Scientist: The target is a DUF1617 family protein from Vagococcus, and the binder is a nanobody.

Target sequence: MKISLKNSDLAPIVNLLNKTTAKGRAARAISRFHKIMMAKLSQFQEDEIDTFKEHCVLDENGEVIVSEGGTVTFLDGQTEAGVKAHNELKEEDNVIDLTEFKPFIEFLMNALENSESELNINEMDTLDNLLTKLEELRKEDK

Starting nanobody: DVQLQASGGGSVQAGGSLRLSCVASQNVFGNGLVGWYRQVPGSQRERVALIRREKEYYAGSVEGRFTISRDNAKNSIYLQMNNLKPEDSAVYYCRAIDGSIYWGQGTQVTVSS

Predicted starting complex, target first:
């Protein structure tokens, strides 16, 4: 039982889960799914750092120099390659094994659907995409 | 068993208007995430307009040309489509998420230049 998510989907999903309120088993389902998503997001963030180290100006300790505004400085001639590499990384799929999460899928879907939190357009897109993927996964298990 | 029936599609010239309707056999539009999607052959199904908790959300490509509405007394949602463009040509599907996901069968919209 596996779900496929792009690296660029991970942070929006984590943010959506942080805004989702629930009680009982639904709250536990959110908490467990959040941990799974956070593990993948952390790995993506490490991969982002590695990508920037290949293309960006580094300090004396080998760390990427990040400006006050959170931007990096590319090495001379590396901007196009670095941006392309980063975009490709964001589009990479994560195949996530949800076999142990199987008993919680319906509780997670109900929590997401019934949450009273206000969502903006991007958060609505994230919610809709996630619910669609979870429903497809539920149907395959039957 | 919930059934969603979409209707109101057809052929229209660019700049024209159509109004799509979707009626549900049970009350599934009042409390859930509901809306309209469209699919062009060879492409992924894309979101067009959604309602959640009385707030409306639209895809950028329909930029104030489309209006979604809901009539809970009739178990219905609607999509008013104005200033239609050839790129709006697609099969339009209604969807409701209310404990489960329910899809309509789709209605064809064809916009000629």
């Amino acid at each position: 039982m596996k779900i496929s998510l792009k690296n660029s989907d991970l942070a929006p999903i984590v943010n959506l889960l942080n805004k989702t309120t629930a009680k009982g088993r639904a709250a536990r389902a959110i908490s467990r799914f959040h941990k799974i998503m956070m593990a993948k997001l952390s790995q993506f963030q490490e991969d982002e750092i590695d990508t920037f180290k290949e293309h960006c100006v580094l300090d004396e300790n080998g760390e990427v120099i990040v400006s006050e505004g959170g931007t990096v400085t590319f090495l001379d001639g590396q901007t196009e390659a670095g941006v392309k590499a980063h975009n490709e990384l964001k589009e990479e799929d994560n195949v996530i094994d949800l076999t142990e999460f199987k008993p919680f899928i319906e509780f997670l879907m109900n929590a997401l659907e019934n949450s009273e939190s206000e969502l903006n357009i991007n958060e609505m897109d994230t919610l809709d995409n996630l619910l669609t993927k979870l429903e497809e996964l539920r149907k395959e298990d039957k | 068993d919930v059934q969603l029936q979409a209707s109101g599609g057809g052929s229209v010239q660019a700049g024209g208007s159509l109004r799509l309707s979707c009626v549900a056999s049970q009350n599934v539009f009042g409390n859930g995430l509901v809306g309209w999607y469209r699919q062009v052959p060879g492409s992924q199904r894309e979101r067009v307009a959604l309602i959640r908790r009385e707030k409306e959300y639209y895809a950028g490509s329909v930029e104030g040309r489309f209006t979604i509405s809901r009539d809970n007394a009739k178990n219905s949602i609607y999509l008013q489509m104005n200033n239609l463009k050839p790129e709006d040509s697609a099969v339009y599907y209604c969807r409701a998420i209310d404990g489960s996901i329910y899809w309509g069968q789709g209605t064809q919209v064809t916009v000629s230049s």

Where do they meet?

Colleague: On acidic helices and a loop, between target residues E113 and R138, with hydrophobic side chains such as M124 and L131 among the charges. Numbering is sequential along each chain, not an antibody scheme. All structures and binding effects here are computed, not measured. Each variant is compared with its parent, the best design so far.

Scientist: What does R95L in the nanobody's CDR3 do?

Colleague: R95 forms a salt bridge with target D128 and a hydrogen bond to target T132. With leucine, computed binding goes down. The variant has no reliable pose, but leucine's side chain can make neither interaction, which probably explains the loss.

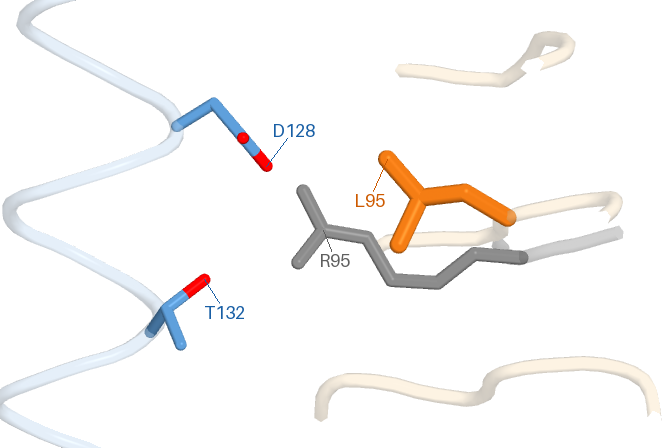
R95L beside target D128 and T132, with the old side chain gray, the new one orange and target residues blue. Throughout, dashed lines are the polar contacts of just the one model drawn; a bond that most other predictions lack is treated as absent in the text.

Scientist: And R95W, at the same position?

Colleague: Tryptophan replaces the same links to target D128 and T132, and is predicted to be harmful. Its placement is uncertain too. Both substitutions remove a positive charge facing an acid, and extra bulk apparently does not compensate.

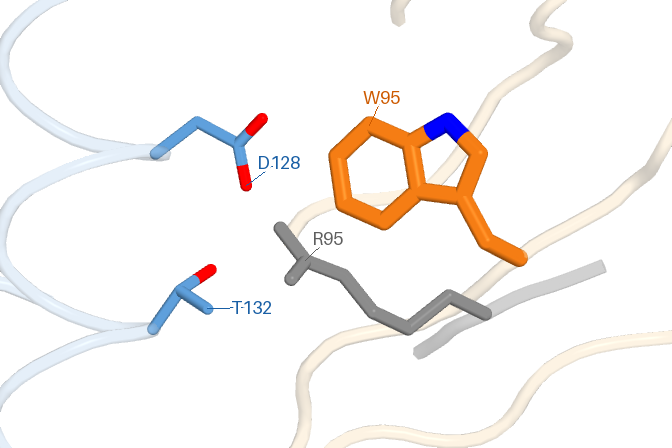
R95W with target D128 and T132.

Scientist: What about L33P together with S100N?

Colleague: L33 in CDR1 rests against target M124 and D128, while S100 in CDR3 only grazes target R138. Predicted binding is improved, so this becomes the parent. P33 keeps the M124 contact, N100 hydrogen-bonds to R138, and binder K55 gains a hydrogen bond to the backbone of target L119. The added bonds may help, and proline may stiffen its loop, but neither substitution can be credited alone.

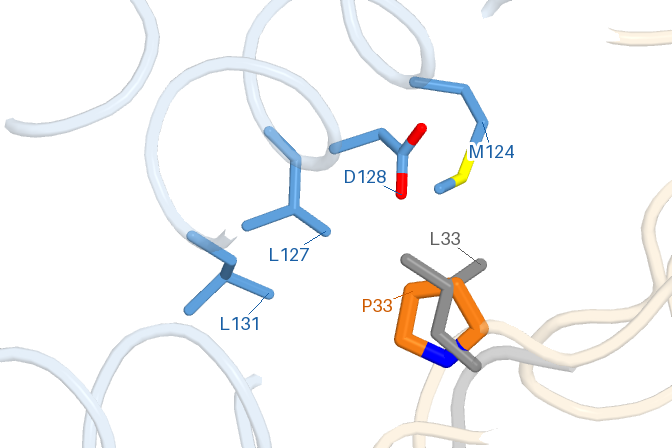
L33P among target M124, L127, D128 and L131.

Scientist: How do Y57R and Y58T fare together in CDR2?

Colleague: Y57 hydrogen-bonds to the backbone of target L119 and lies against target I121 and M124, while Y58 just brushes I121. The variant is predicted to bind far worse. No dependable pose emerges. Losing Y57's aromatic cover over that hydrophobic patch is a plausible cause, though Y58T may contribute.

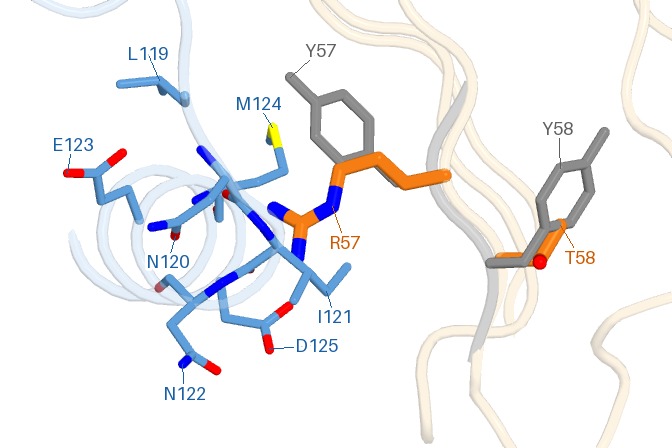
Y57R and Y58T laid onto the parent's pose, near target L119, I121 and M124.

Scientist: What happens with D98K in CDR3?

Colleague: D98 sits close to target E113, another negative charge. Computed binding goes up with lysine, which is carried forward. K98 hardly contacts E113, so relief of repulsion is a likelier reason than a new salt bridge. Elsewhere, binder N31 gains a hydrogen bond to target N114, and binder I97 loses contact with target L131.

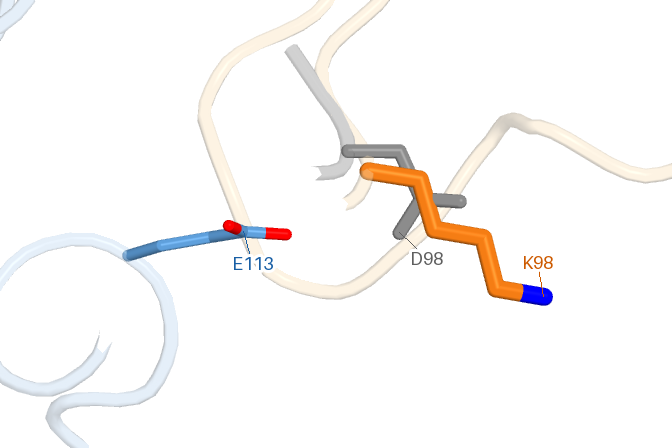
D98K next to target E113.

Scientist: And its neighbor, G99E?

Colleague: G99 uses its backbone to hydrogen-bond to target E113 and R138. The predicted effect of glutamate is negative. Both bonds survive, so the contacts do not explain it. The loop may need glycine's flexibility or small size.

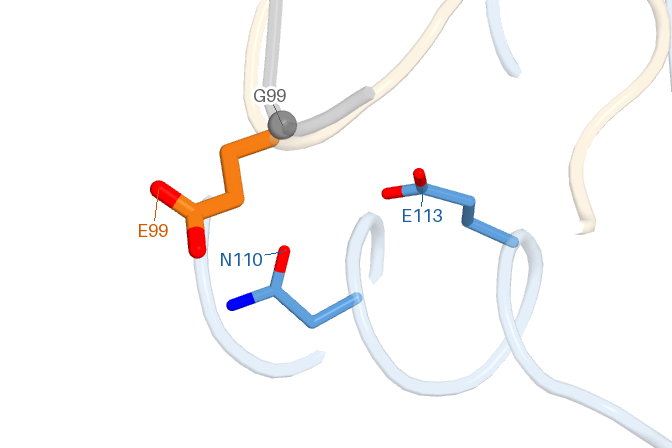
G99E with target N110 and E113.

Scientist: What does G99Y do there?

Colleague: Starting from the same glycine, with its two backbone bonds, tyrosine sends computed binding sharply down. The bond to target E113 stays and the one to target R138 disappears, although binder I97 and I101 gain contacts with target L131 and T132, respectively. Accommodating a large ring may shift the loop.

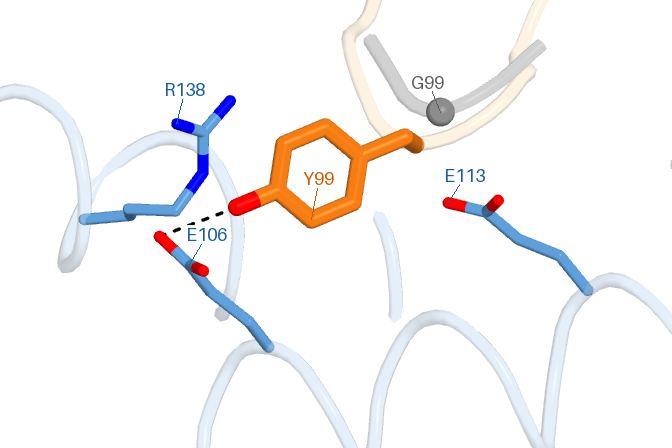
G99Y near target E106, E113 and R138.

Scientist: How about R52P in CDR2?

Colleague: R52 hydrogen-bonds to the target backbone at S115 and S117, and lies along target L119, M124 and L127. Proline is predicted to be very harmful, and the complex cannot be modelled reliably. Proline lacks arginine's reach and hydrogen-bond donors, so it probably gives up the hold on that loop, and it may also distort CDR2.

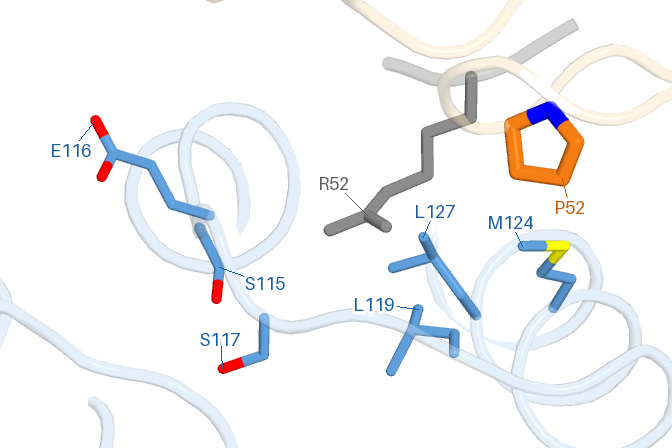
R52P with target S115, S117, L119, M124 and L127.

Scientist: What comes of I97F in CDR3?

Colleague: In the parent, I97 leans only on target E113. The variant is predicted to bind better and becomes the parent. F97 reaches both E113 and target L131, while binder P33 gains contact with target D128 and binder I101 with target T132. The larger ring seems to fill space beside a hydrophobic part of the helix.

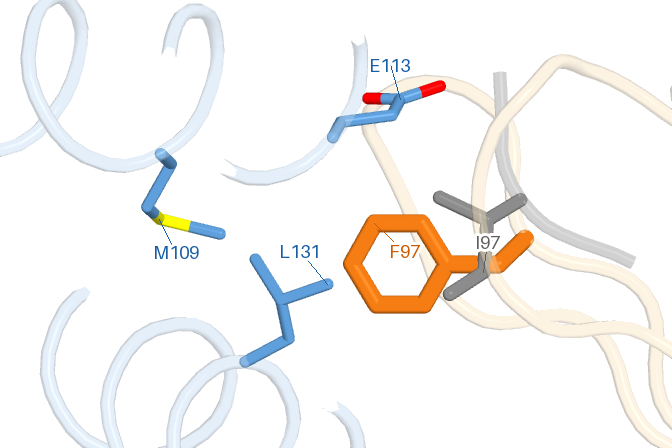
I97F beside target M109, E113 and L131.

Scientist: And G99D on this parent?

Colleague: G99 still makes its backbone bonds to target E113 and R138. With aspartate, predicted binding is reduced. Both bonds remain, but the new acid sits near E113. Repulsion may add to the cost, yet neutral tyrosine also lost, so a need for glycine's size or flexibility better fits all three substitutions.

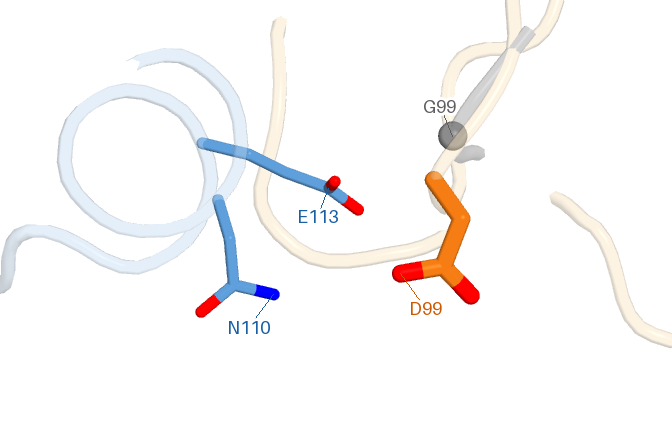
G99D near target N110 and E113.

Scientist: What about R52F combined with K55V in CDR2?

Colleague: R52 bonds to the target backbone at S115 and S117, and K55 does so at L119. The predicted effect is strongly negative. F52 keeps arginine's packing against target L119, M124 and L127 and adds E113, but V55 makes no consistent contact. All three hydrogen bonds vanish, suggesting that packing cannot replace them, though each substitution's share is unknown.

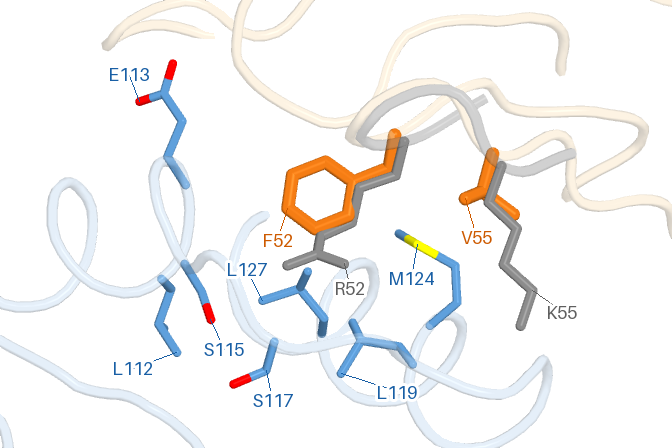
R52F and K55V with target E113, S115, S117, L119, M124 and L127.

Scientist: How does P33E in CDR1 do with I101F in CDR3?

Colleague: P33 now touches target M124, D128 and L131, and I101 touches target T132 and E135. Computed binding goes down steeply, with no trustworthy pose to inspect. Glutamate might be repelled by D128, or the rigid ring might crowd the helix. This variant cannot separate the two.

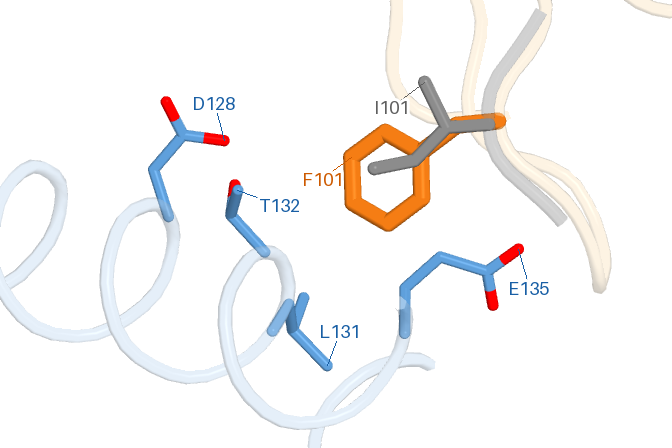
I101F near target D128, L131, T132 and E135.

Scientist: And I101M alone?

Colleague: It replaces the same isoleucine against target T132 and E135. Methionine is predicted to be helpful and is kept. M101 holds both contacts and adds target L131, although binder R95 loses its hydrogen bond to T132. A flexible, unbranched chain probably follows the helix surface more closely.

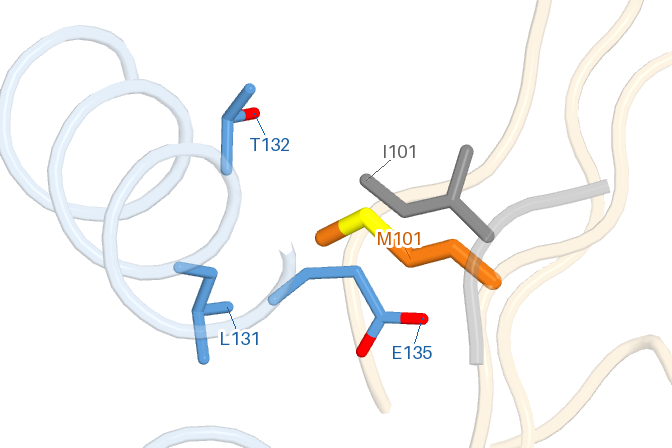
I101M with target L131, T132 and E135.

Scientist: What does R53S do in CDR2?

Colleague: R53 hydrogen-bonds to the target backbone at N114 and S115, and rests on target S115 and E116. Predicted binding is greatly reduced. S53 retains only the S115 bond, and binder P33 loses contact with target M124. Serine is probably too short to span this loop, and it removes a positive charge from an acidic neighborhood.

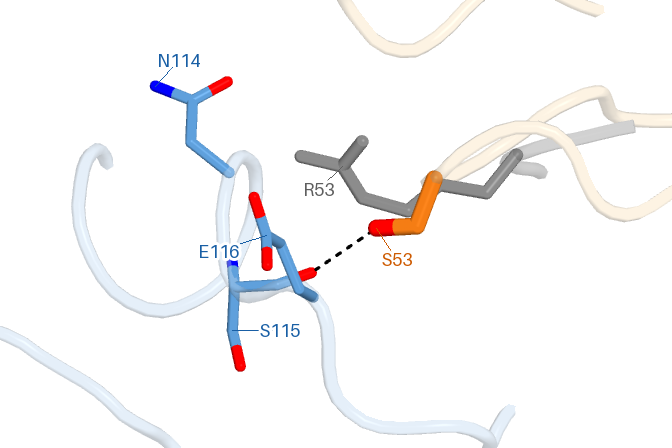
R53S beside target N114, S115 and E116.

Scientist: And L50N with R52L, also in CDR2?

Colleague: L50 touches target M124, while R52 combines packing with its bonds to the backbone of target S115 and S117. This variant is predicted to bind worse. N50 keeps the M124 contact and adds a hydrogen bond to target D128. L52 still lies against target L119, M124 and L127 but makes neither backbone bond, and several other contacts rearrange. Those missing bonds would fit all the R52 variants, though L50N's own effect is not isolated.

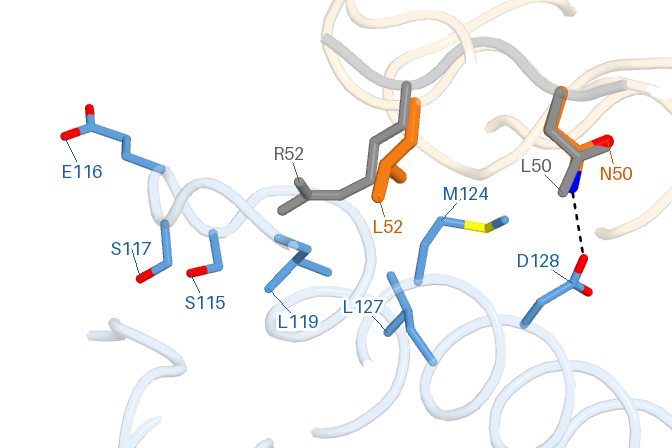
R52L and L50N with target S115, S117, L119, M124, L127 and D128.

Scientist: Which design is best overall?

Colleague: The one carrying L33P, I97F, D98K, S100N and I101M. It is predicted to bind far better than the start, and its interface is modelled with confidence.

Final sequence: DVQLQASGGGSVQAGGSLRLSCVASQNVFGNGPVGWYRQVPGSQRERVALIRREKEYYAGSVEGRFTISRDNAKNSIYLQMNNLKPEDSAVYYCRAFKGNMYWGQGTQVTVSS

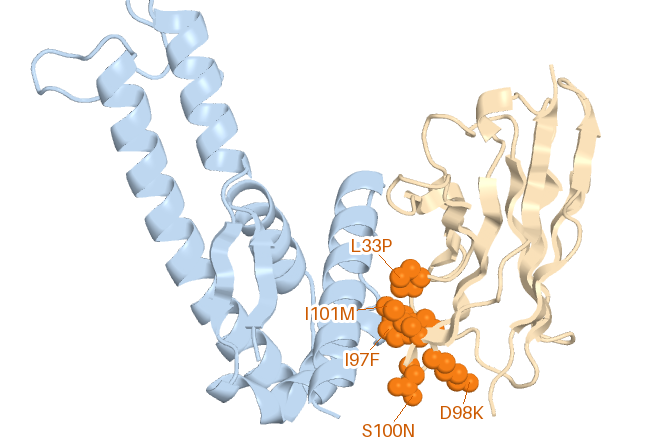
The whole final complex, with the target pale blue, the binder pale orange and side chains that differ from the start as orange spheres.

Scientist: So what does this target want from a binder?

Colleague: The predictions favor long hydrogen-bond donors along the target backbone from N114 to L119, especially binder R52 and R53, accompanied by K55 and the aromatic Y57. They also favor positive charge facing target D128, supplied by binder R95. Framework R47 and Y37 contact that acid too, though neither was varied.

Around target L131, they prefer an aromatic ring at binder position 97 and a flexible hydrophobic chain at 101. Binder P33 and N100 are favored as a pair, one against target M124 and L131, the other bonding to target R138. Position 99 does best as glycine, and 98 does better as lysine than aspartate.

They argue against placing acids near target E113, shortening binder R53, or trading the hydrogen-bonding arginines for hydrophobic side chains, even when the packing survives.